# Mutating a minibinder against a Paenibacillus sensor histidine kinase

The target is a sensor histidine kinase from Paenibacillus, possibly a single domain of it.

Target sequence: MEELISDINLSFQINHGHASLPMQTGTVDLIGFVQRLIADVANDPRAAAYPLSMDSEEQRLELLADEKLLYRALQNVLLNAVIHNPEGTNIHVTIRKDGHGFAEITVSDDGQGMDEHMLNHLFHKYYRGAAAGSPMRGLGLGLSIVKSLILAHGGTLTAESEVSKGSSFHIRLPVL

The site spans a helix face (target I31 to N43), a loop (D44 to P51), and an exposed strand (L52 to S56) leading into E57, E58 and Q59.

Starting design, a 64-residue minibinder: MELDPRIFYEVLEKPEVKEALLEGWEISKPTPFPKKANPEQVIVLVILKRGKRLKGFVFRLKKN

A model of the two together, with the target as the first chain:
């Protein structure tokens, strides 16, 4: 409940014409950050039956971010992989440096995948799923909000999916 | 938090860990994360390193 309310409030800030999202930026150790995030998701009861792993081309990467907002963004990406796939689906996070001053974080699953229609719903501003009982019904706290948070950090979010093969979400963020 | 040595030996027997060790990865001390909802379980993040690269696996293990 508290996370949903926080996501709704964040959606209002993004959607109501702020030139920049208010952020409390600091230096983030991306590798340690992802390790903590994976452990926290692993401890979530919804993720109990989902194998989690990571791979990184770097042992240390630093970036400027609002750590709390970035945590919420990446947590939502990971939990989407849990919620939309059958138990036992493998979820893997990779981190690489792309040679152009960005880190690329890829959240992949080998689950059921999505067709283009399903992908478009995940990016729809008014998400219809778990927010159905909210007075803000249809404002969506899904991948459209995540995309806006990543953009506010100077990055991009893209996705690829194929039915019966799984999905990959690519998050690119500037590094120091 | 101090890791129970029996849990560490269980980690070493995991196929993913054994395969990585055979490929020249070096295991770092596993990090336990207590499971608040079930105190008989521990979540262990296992980090392996090779050169600049890093792999991580999450295992959900029993403490007994």
């Amino acid at each position: 409940m508290e996370e949903l309310i926080s996501d709704i409030n964040l959606s209002f800030q993004i959607n109501h014409g702020h030139a920049s999202l208010p952020m409390q930026t600091g230096t983030v150790d991306l590798i340690g950050f992802v390790q903590r995030l994976i452990a926290d998701v692993a401890n979530d009861p919804r993720a109990a039956a989902y194998p989690l792993s990571m791979d990184s081309e770097e042992q240390r990467l630093e970036l400027l971010a609002d750590e709390k907002l970035l945590y919420r963004a990446l947590q939502n990406v990971l939990l989407n992989a849990v919620i939309h796939n059958p138990e036992g689906t493998n979820i893997h996070v990779t981190i690489r440096k792309d040679g152009h001053g960005f880190a690329e974080i890829t959240v992949s699953d080998d689950g059921q995948g999505m067709d283009e229609h399903m992908l478009n719903h995940l990016f729809h501003k008014y998400y219809r799923g778990a927010a159905a009982g909210s007075p803000m019904r249809g404002l969506g706290l899904g991948l459209s909000i995540v995309k806006s948070l990543i953009l506010a950090h100077g990055g991009t979010l893209t996705a690829e999916s194929e039915v019966s093969k799984g999905s990959s979400f690519h998050i690119r963020l500037p590094v120091l | 938090m101090e890791l129970d040595p029996r849990i560490f030996y269980e980690v070493l027997e995991k196929p993913e860990v054994k395969e990585a060790l055979l490929e020249g990865w070096e295991i770092s001390k596993p990090t336990p994360f207590p499971k608040k909802a079930n105190p008989e379980q521990v979540i262990v993040l296992v980090i392996l390193k090779r050169g600049k690269r890093l792999k991580g696996f999450v295992f959900r293990l029993k403490k007994n």

The binder's second strand pairs with the target strand, while its first lies against the helix. All structures and binding outcomes here are computed predictions, not experimental measurements. Each candidate carries mutations in the binder and is compared with the incumbent, the best design so far.

## 1. L54S/G56A

Binder L54 rests against target M54 and shares a backbone hydrogen bond with target S56; G56 pairs with the M54 backbone. The L54S/G56A form is predicted to grip the target less tightly.

Strand pairing survives, the serine bonds to target E58's backbone, and the alanine touches target M54. These additions may not repay the loss of leucine's hydrophobic contact.

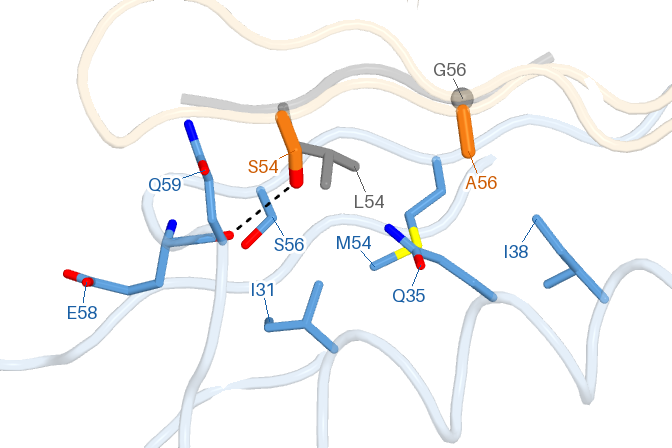
L54S/G56A near target M54, S56 and E58, with old side chains gray, new ones orange and target residues blue. Throughout, dashed lines are the polar contacts of just the one model drawn; only those that persist from model to model count as bonds in the text.

## 2. I43L/L54T

Binder I43, on the first strand, contacts target A42 and N43, while L54 covers target M54. For this binder, I43L/L54T is predicted to hinder binding severely.

No reliable placement emerges. Threonine offers less nonpolar surface than leucine, but there are no contacts to establish a cause.

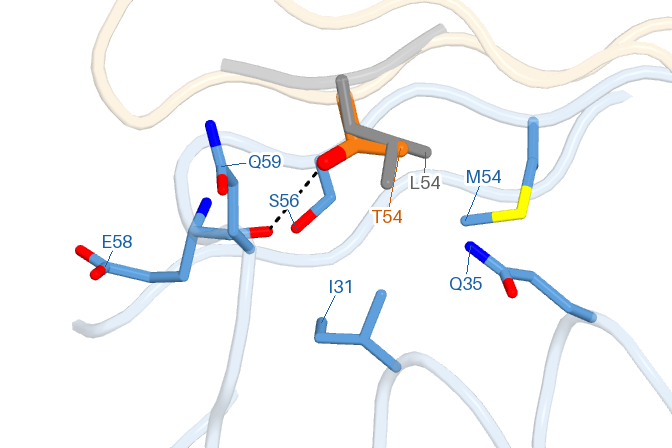
L54T beside target M54 and S56.

## 3. P30A/K36R/L54S

In the binder's loop, P30 has no steady target contact and K36 grazes target N43; L54 lies on target M54. The computed call on P30A/K36R/L54S is worse.

The loop contacts are unchanged, while the serine keeps the backbone bond to target S56 but loses M54. That loss, shared with candidate 1, is a plausible cost.

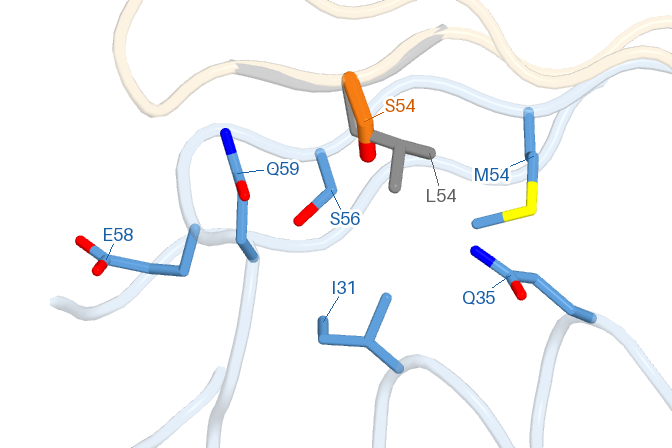
L54S near target M54, S56 and E58.

## 4. K35F/K36R/V58A

Binder K35 and K36 only brush target N43. V58, on the second strand, contacts target A42 and L52 and pairs with L52's backbone. The K35F/K36R/V58A form is predicted to grip more tightly and becomes the incumbent.

F35 and R36 both settle against target N43, and R36 adds a backbone hydrogen bond to it. A58 keeps only the strand pairing. Elsewhere, binder K55 gains a salt bridge to target D55, while R60 loses target A42 and A47. Fuller engagement of N43 may explain the gain, though no mutation is isolated.

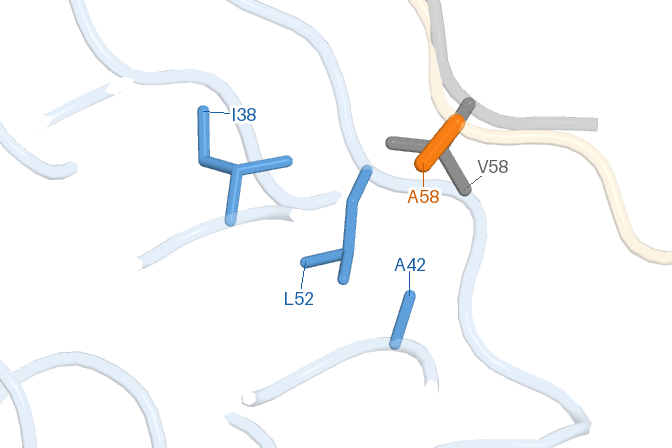
V58A facing target I38, A42 and L52.

## 5. L45M/F57P

Binder L45 sits against target Q35 on the helix, and F57 against target S53 on the strand. L45M/F57P is expected to hinder binding greatly.

The model cannot place this candidate with confidence. Proline lacks an amide hydrogen and restricts the backbone, so it probably distorts the pairing strand; methionine's share is unknown.

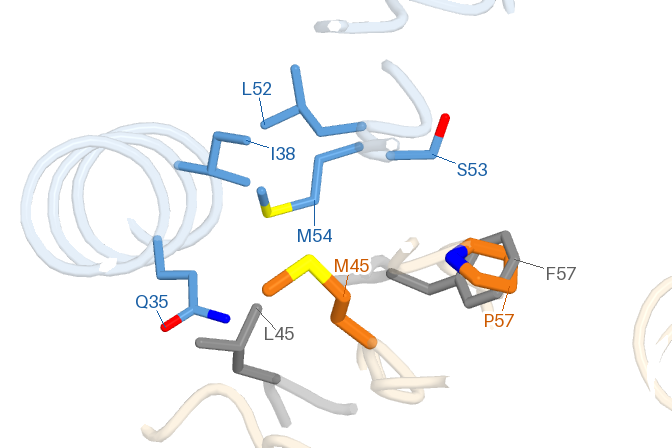
L45M/F57P near target Q35, L52, S53 and M54.

## 6. L45F/L54F/R60Q

Binder L45 contacts target Q35, L54 contacts target M54, and R60 reaches target A48 in the loop. The predicted verdict on L45F/L54F/R60Q is far worse.

The binding arrangement becomes uncertain. Aromatic rings may crowd spaces that fit leucine, and glutamine gives up arginine's reach and charge.

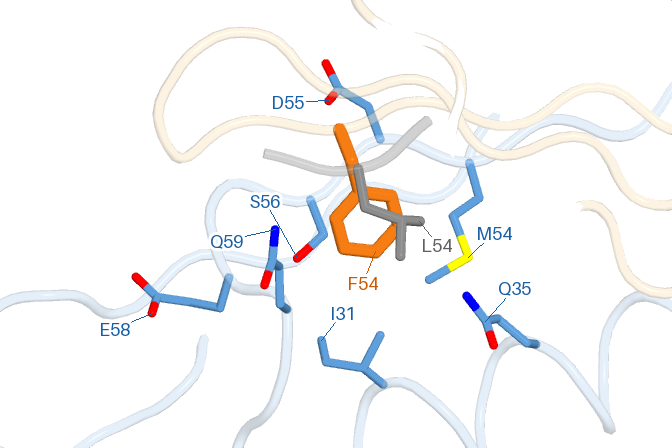
L54F among target I31, Q35 and M54.

## 7. I43L/L54T

The mutations of candidate 2 recur, now on the K35F/K36R/V58A background. Binder I43 contacts target A42 and N43, and L54 contacts target M54. This form is predicted to grip about as tightly as the incumbent, which stays.

L43 additionally reaches target A39, binder F35 gains target A48, and R60 regains target A42. T54 retains its backbone bond but loses target M54. Gains and losses may cancel, and the contrast with candidate 2 suggests that background matters.

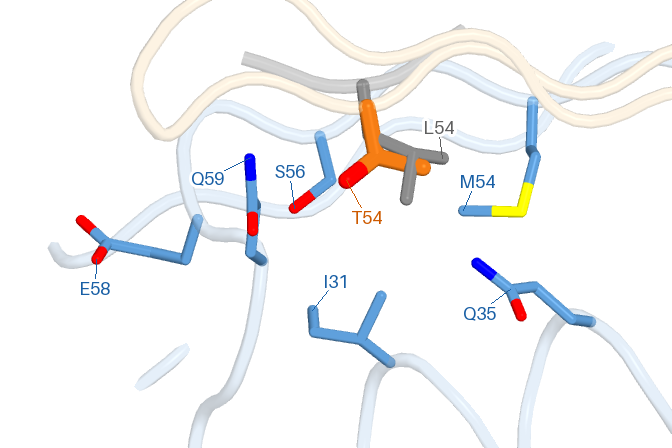
L54T near target M54, S56 and Q59.

## 8. G51L/R53Y

Binder G51, in the turn between the strands, makes a backbone hydrogen bond to target Q59, and R53 forms a salt bridge with target D55. G51L/R53Y is predicted to hinder binding.

L51 keeps the bond, but Y53 trades the salt bridge for contact with target E57. Binder L54 shifts from target M54 toward S56 and Q59. Losing a positive charge beside acidic residues probably costs something, as may replacing a flexible turn glycine.

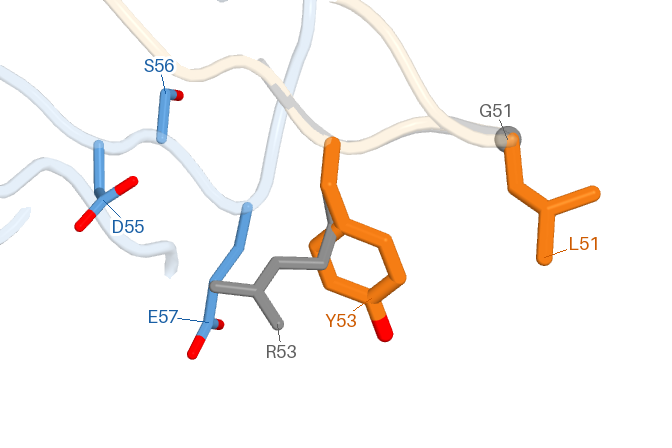
R53Y/G51L alongside target D55, S56 and E57.

## 9. F35D/R36L/I43L

Binder F35, R36 and I43 all contact target N43; R36 also bonds to it through the backbone, and I43 touches target A42. The computed call on F35D/R36L/I43L is far worse.

D35 and L36 scarcely reach N43, and that hydrogen bond disappears. L43 retains isoleucine's contacts, so the loop's withdrawal is the likelier cause.

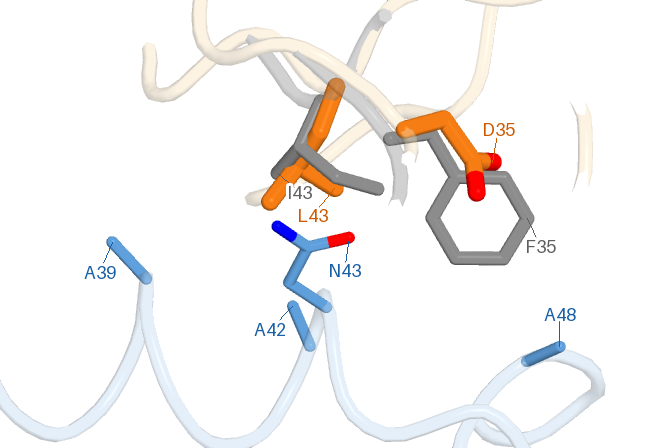
I43L/F35D near target A39, A42, N43 and A48.

## 10. F35L/L45N

Binder F35 leans on target N43, and L45 on target Q35. The F35L/L45N form is predicted to grip far less tightly.

No dependable complex is modelled. Leucine lacks the ring's broad face, and asparagine is polar and less suited to strands, so either could contribute.

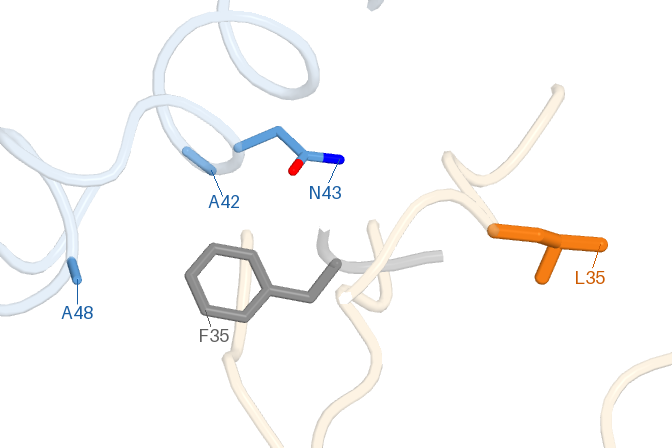
F35L, laid onto the earlier design's pose, near target A42, N43 and A48.

## 11. R36L/L45I

Binder R36 touches and hydrogen-bonds target N43, while L45 meets target Q35. For this binder, R36L/L45I is expected to impair binding severely.

The candidate's position on the target is unresolved. Isoleucine branches closer to the backbone than leucine and may fit the helix poorly, but the loss of arginine could equally be responsible.

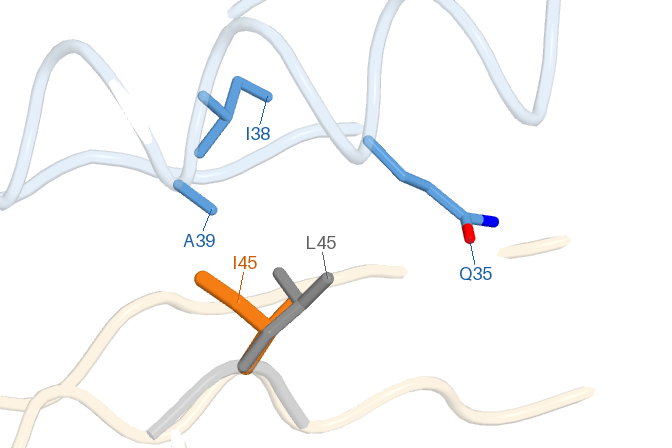
L45I against target Q35, I38 and A39.

## 12. R36I/I43Y

Binder R36 and I43 both engage target N43, with I43 also on target A42. R36I/I43Y is predicted to be far worse.

The model finds no trustworthy docking. Tyrosine may be too large for this close approach to the helix, and isoleucine lacks arginine's long, polar side chain.

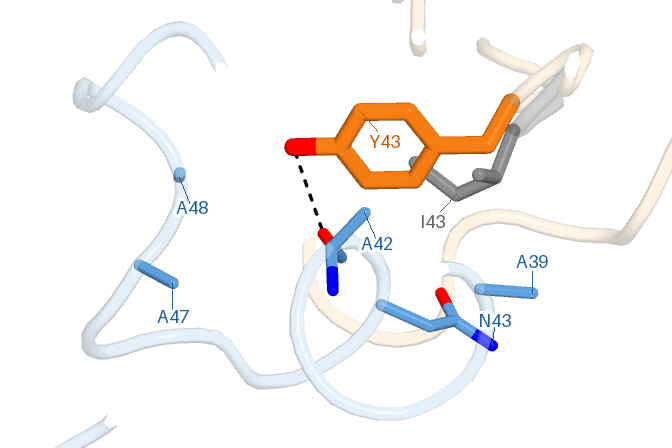
I43Y near target A39, A42 and N43.

## 13. I43F/K52F

Binder I43 lies on target A42 and N43, and K52, in the turn, shares a backbone hydrogen bond with target Q59. The I43F/K52F form is predicted to hold the target much more weakly.

Its placement is uncertain. A ring at binder position 43 again accompanies a large loss, consistent with crowding, although K52F also removes a positive charge near target E58.

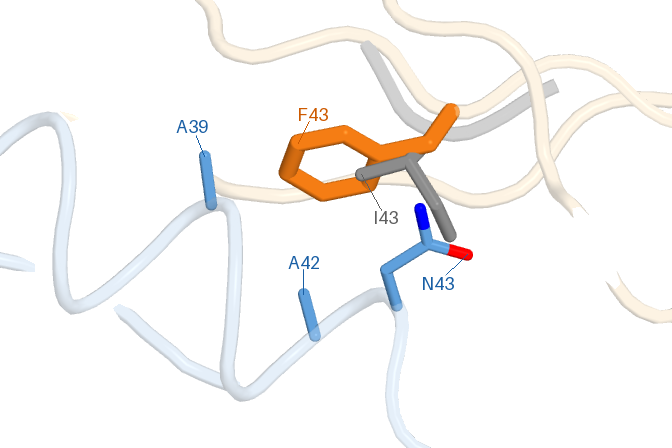
I43F facing target A39, A42 and N43.

## 14. I47L/G51H

Binder I47, on the first strand, contacts target Q35, and G51 bonds to target Q59 through its backbone. I47L/G51H is predicted to hinder binding.

Both contacts persist, but binder L54 loses target M54. The same loss follows glycine replacement in candidate 8, suggesting that a side chain in this turn nudges the second strand.

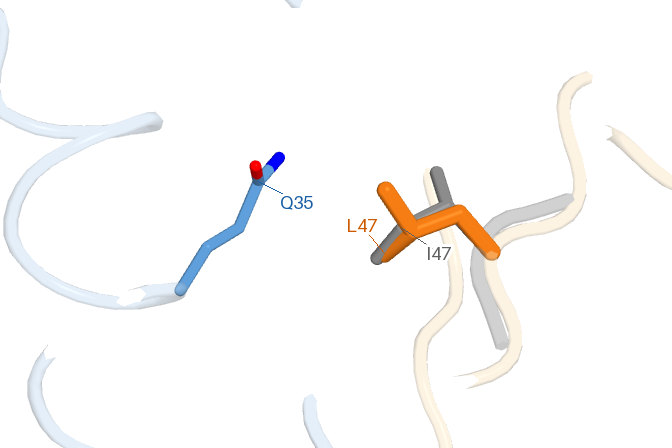
I47L beside target Q35.

## 15. R36H/I47V

Binder R36 makes packing and backbone contacts with target N43, and I47 rests on target Q35. The computed verdict on R36H/I47V is worse.

H36 preserves the hydrogen bond but not the packing, and V47 only skims Q35. Both shorter side chains appear to cover less of the helix.

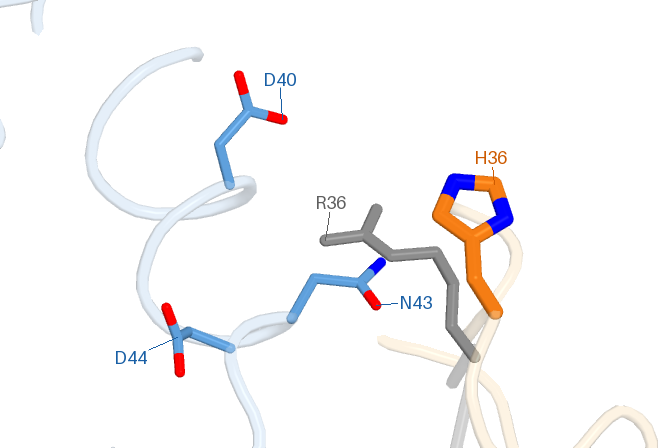
R36H near target D40, N43 and D44.

## 16. F33E/I43L

Binder F33, in the loop, contacts target A39, and I43 contacts target A42 and N43. The F33E/I43L form is predicted to grip far more tightly and becomes the incumbent.

E33 hydrogen-bonds to target N43, despite lying near the like charge of target D40, and L43 takes over A39. Binder F35 gains target A48, while R53 and R60 add hydrogen bonds to target Q59 and A42, respectively. The mutations may cooperate, with leucine covering the nonpolar patch while glutamate supplies a polar partner; neither is tested alone.

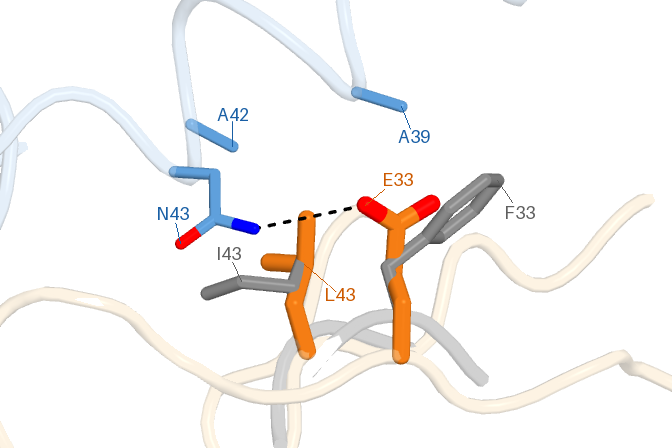
I43L/F33E at target A39, A42 and N43.

## 17. A37W/G56Y/A58L

Binder A37 touches target P45 in the loop, while G56 and A58 pair with the backbones of target M54 and L52. A37W/G56Y/A58L is expected to hinder binding greatly.

No convincing complex results. Each mutation enlarges a small residue, and bulk at positions 56 and 58 probably collides with the target helix and holds the strands apart.

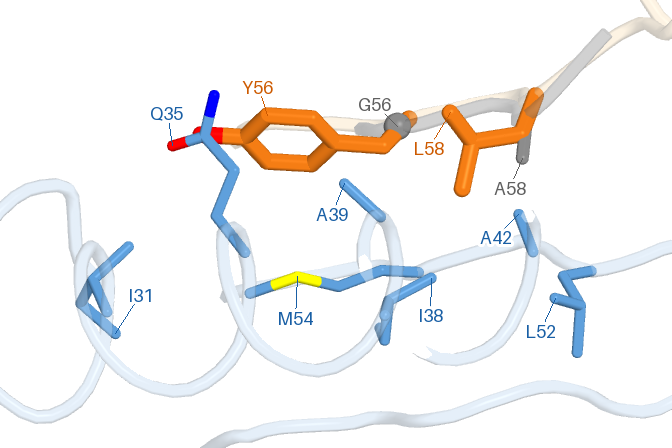
G56Y/A58L near target I38, A42, L52 and M54.

## 18. E33F/F35N/R36L

Binder E33, F35 and R36 surround target N43, and F35 also reaches target A48. The predicted call on E33F/F35N/R36L is far worse.

F33 returns to target A39, which binder L43 loses, and the glutamate's hydrogen bond disappears. N35 hardly meets N43 and no longer reaches A48. Because L36 keeps arginine's contacts here, positions 33 and 35 are the likelier causes.

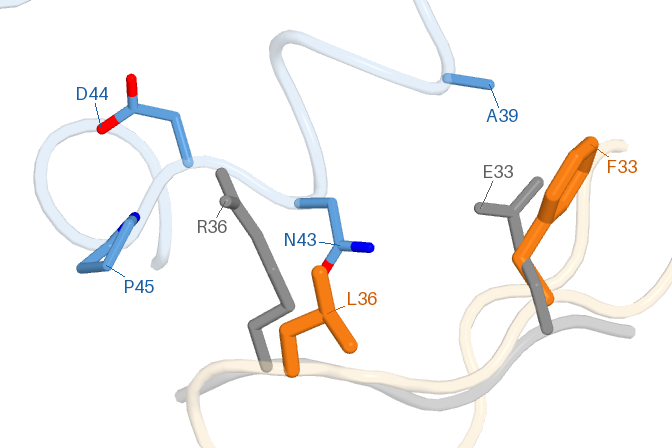
R36L/E33F near target A39, N43, D44 and P45.

## What this target wants from a binder

The best design is candidate 16, which carries F33E/K35F/K36R/I43L/V58A and is predicted to bind far better than the start, with a confidently modelled interface.

Final sequence: MELDPRIFYEVLEKPEVKEALLEGWEISKPTPEPFRANPEQVLVLVILKRGKRLKGFAFRLKKN

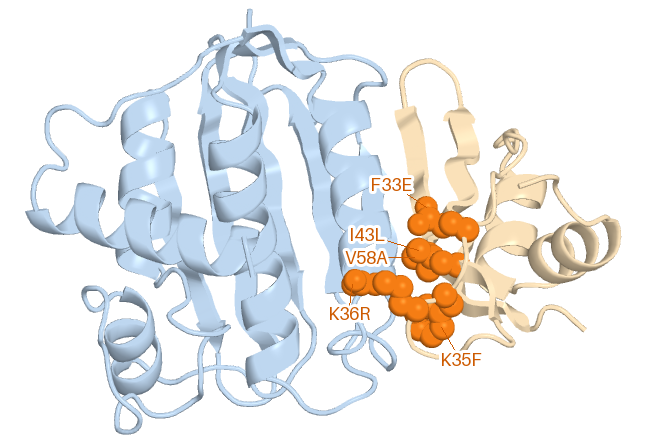
The final complex, with the target pale blue, the binder pale orange and side chains that differ from the start as orange spheres.

The predictions favor a binder loop gathered around target N43: a hydrogen-bonding glutamate at position 33, an aromatic ring at 35 and a long arginine at 36. Along the helix they favor aliphatic side chains, with binder L43 over target A39, A42 and N43, and L45 and I47 against target Q35.

At the target's strand, they favor unbroken backbone pairing through binder positions 52, 54, 56 and 58, with leucine at 54 covering target M54 and small residues at 56 and 58. Binder R53 and K55 complement target D55, G51 suits the turn, and R60 bonds to the backbone around the target's loop.

They disfavor proline in the pairing strand, aromatic bulk at binder positions 43, 45, 54 and 56, serine at 54, and smaller residues replacing F35. Every candidate that alters L45 is predicted to bind far worse. Because all mutations are tested in combination, these single-position preferences remain inferences.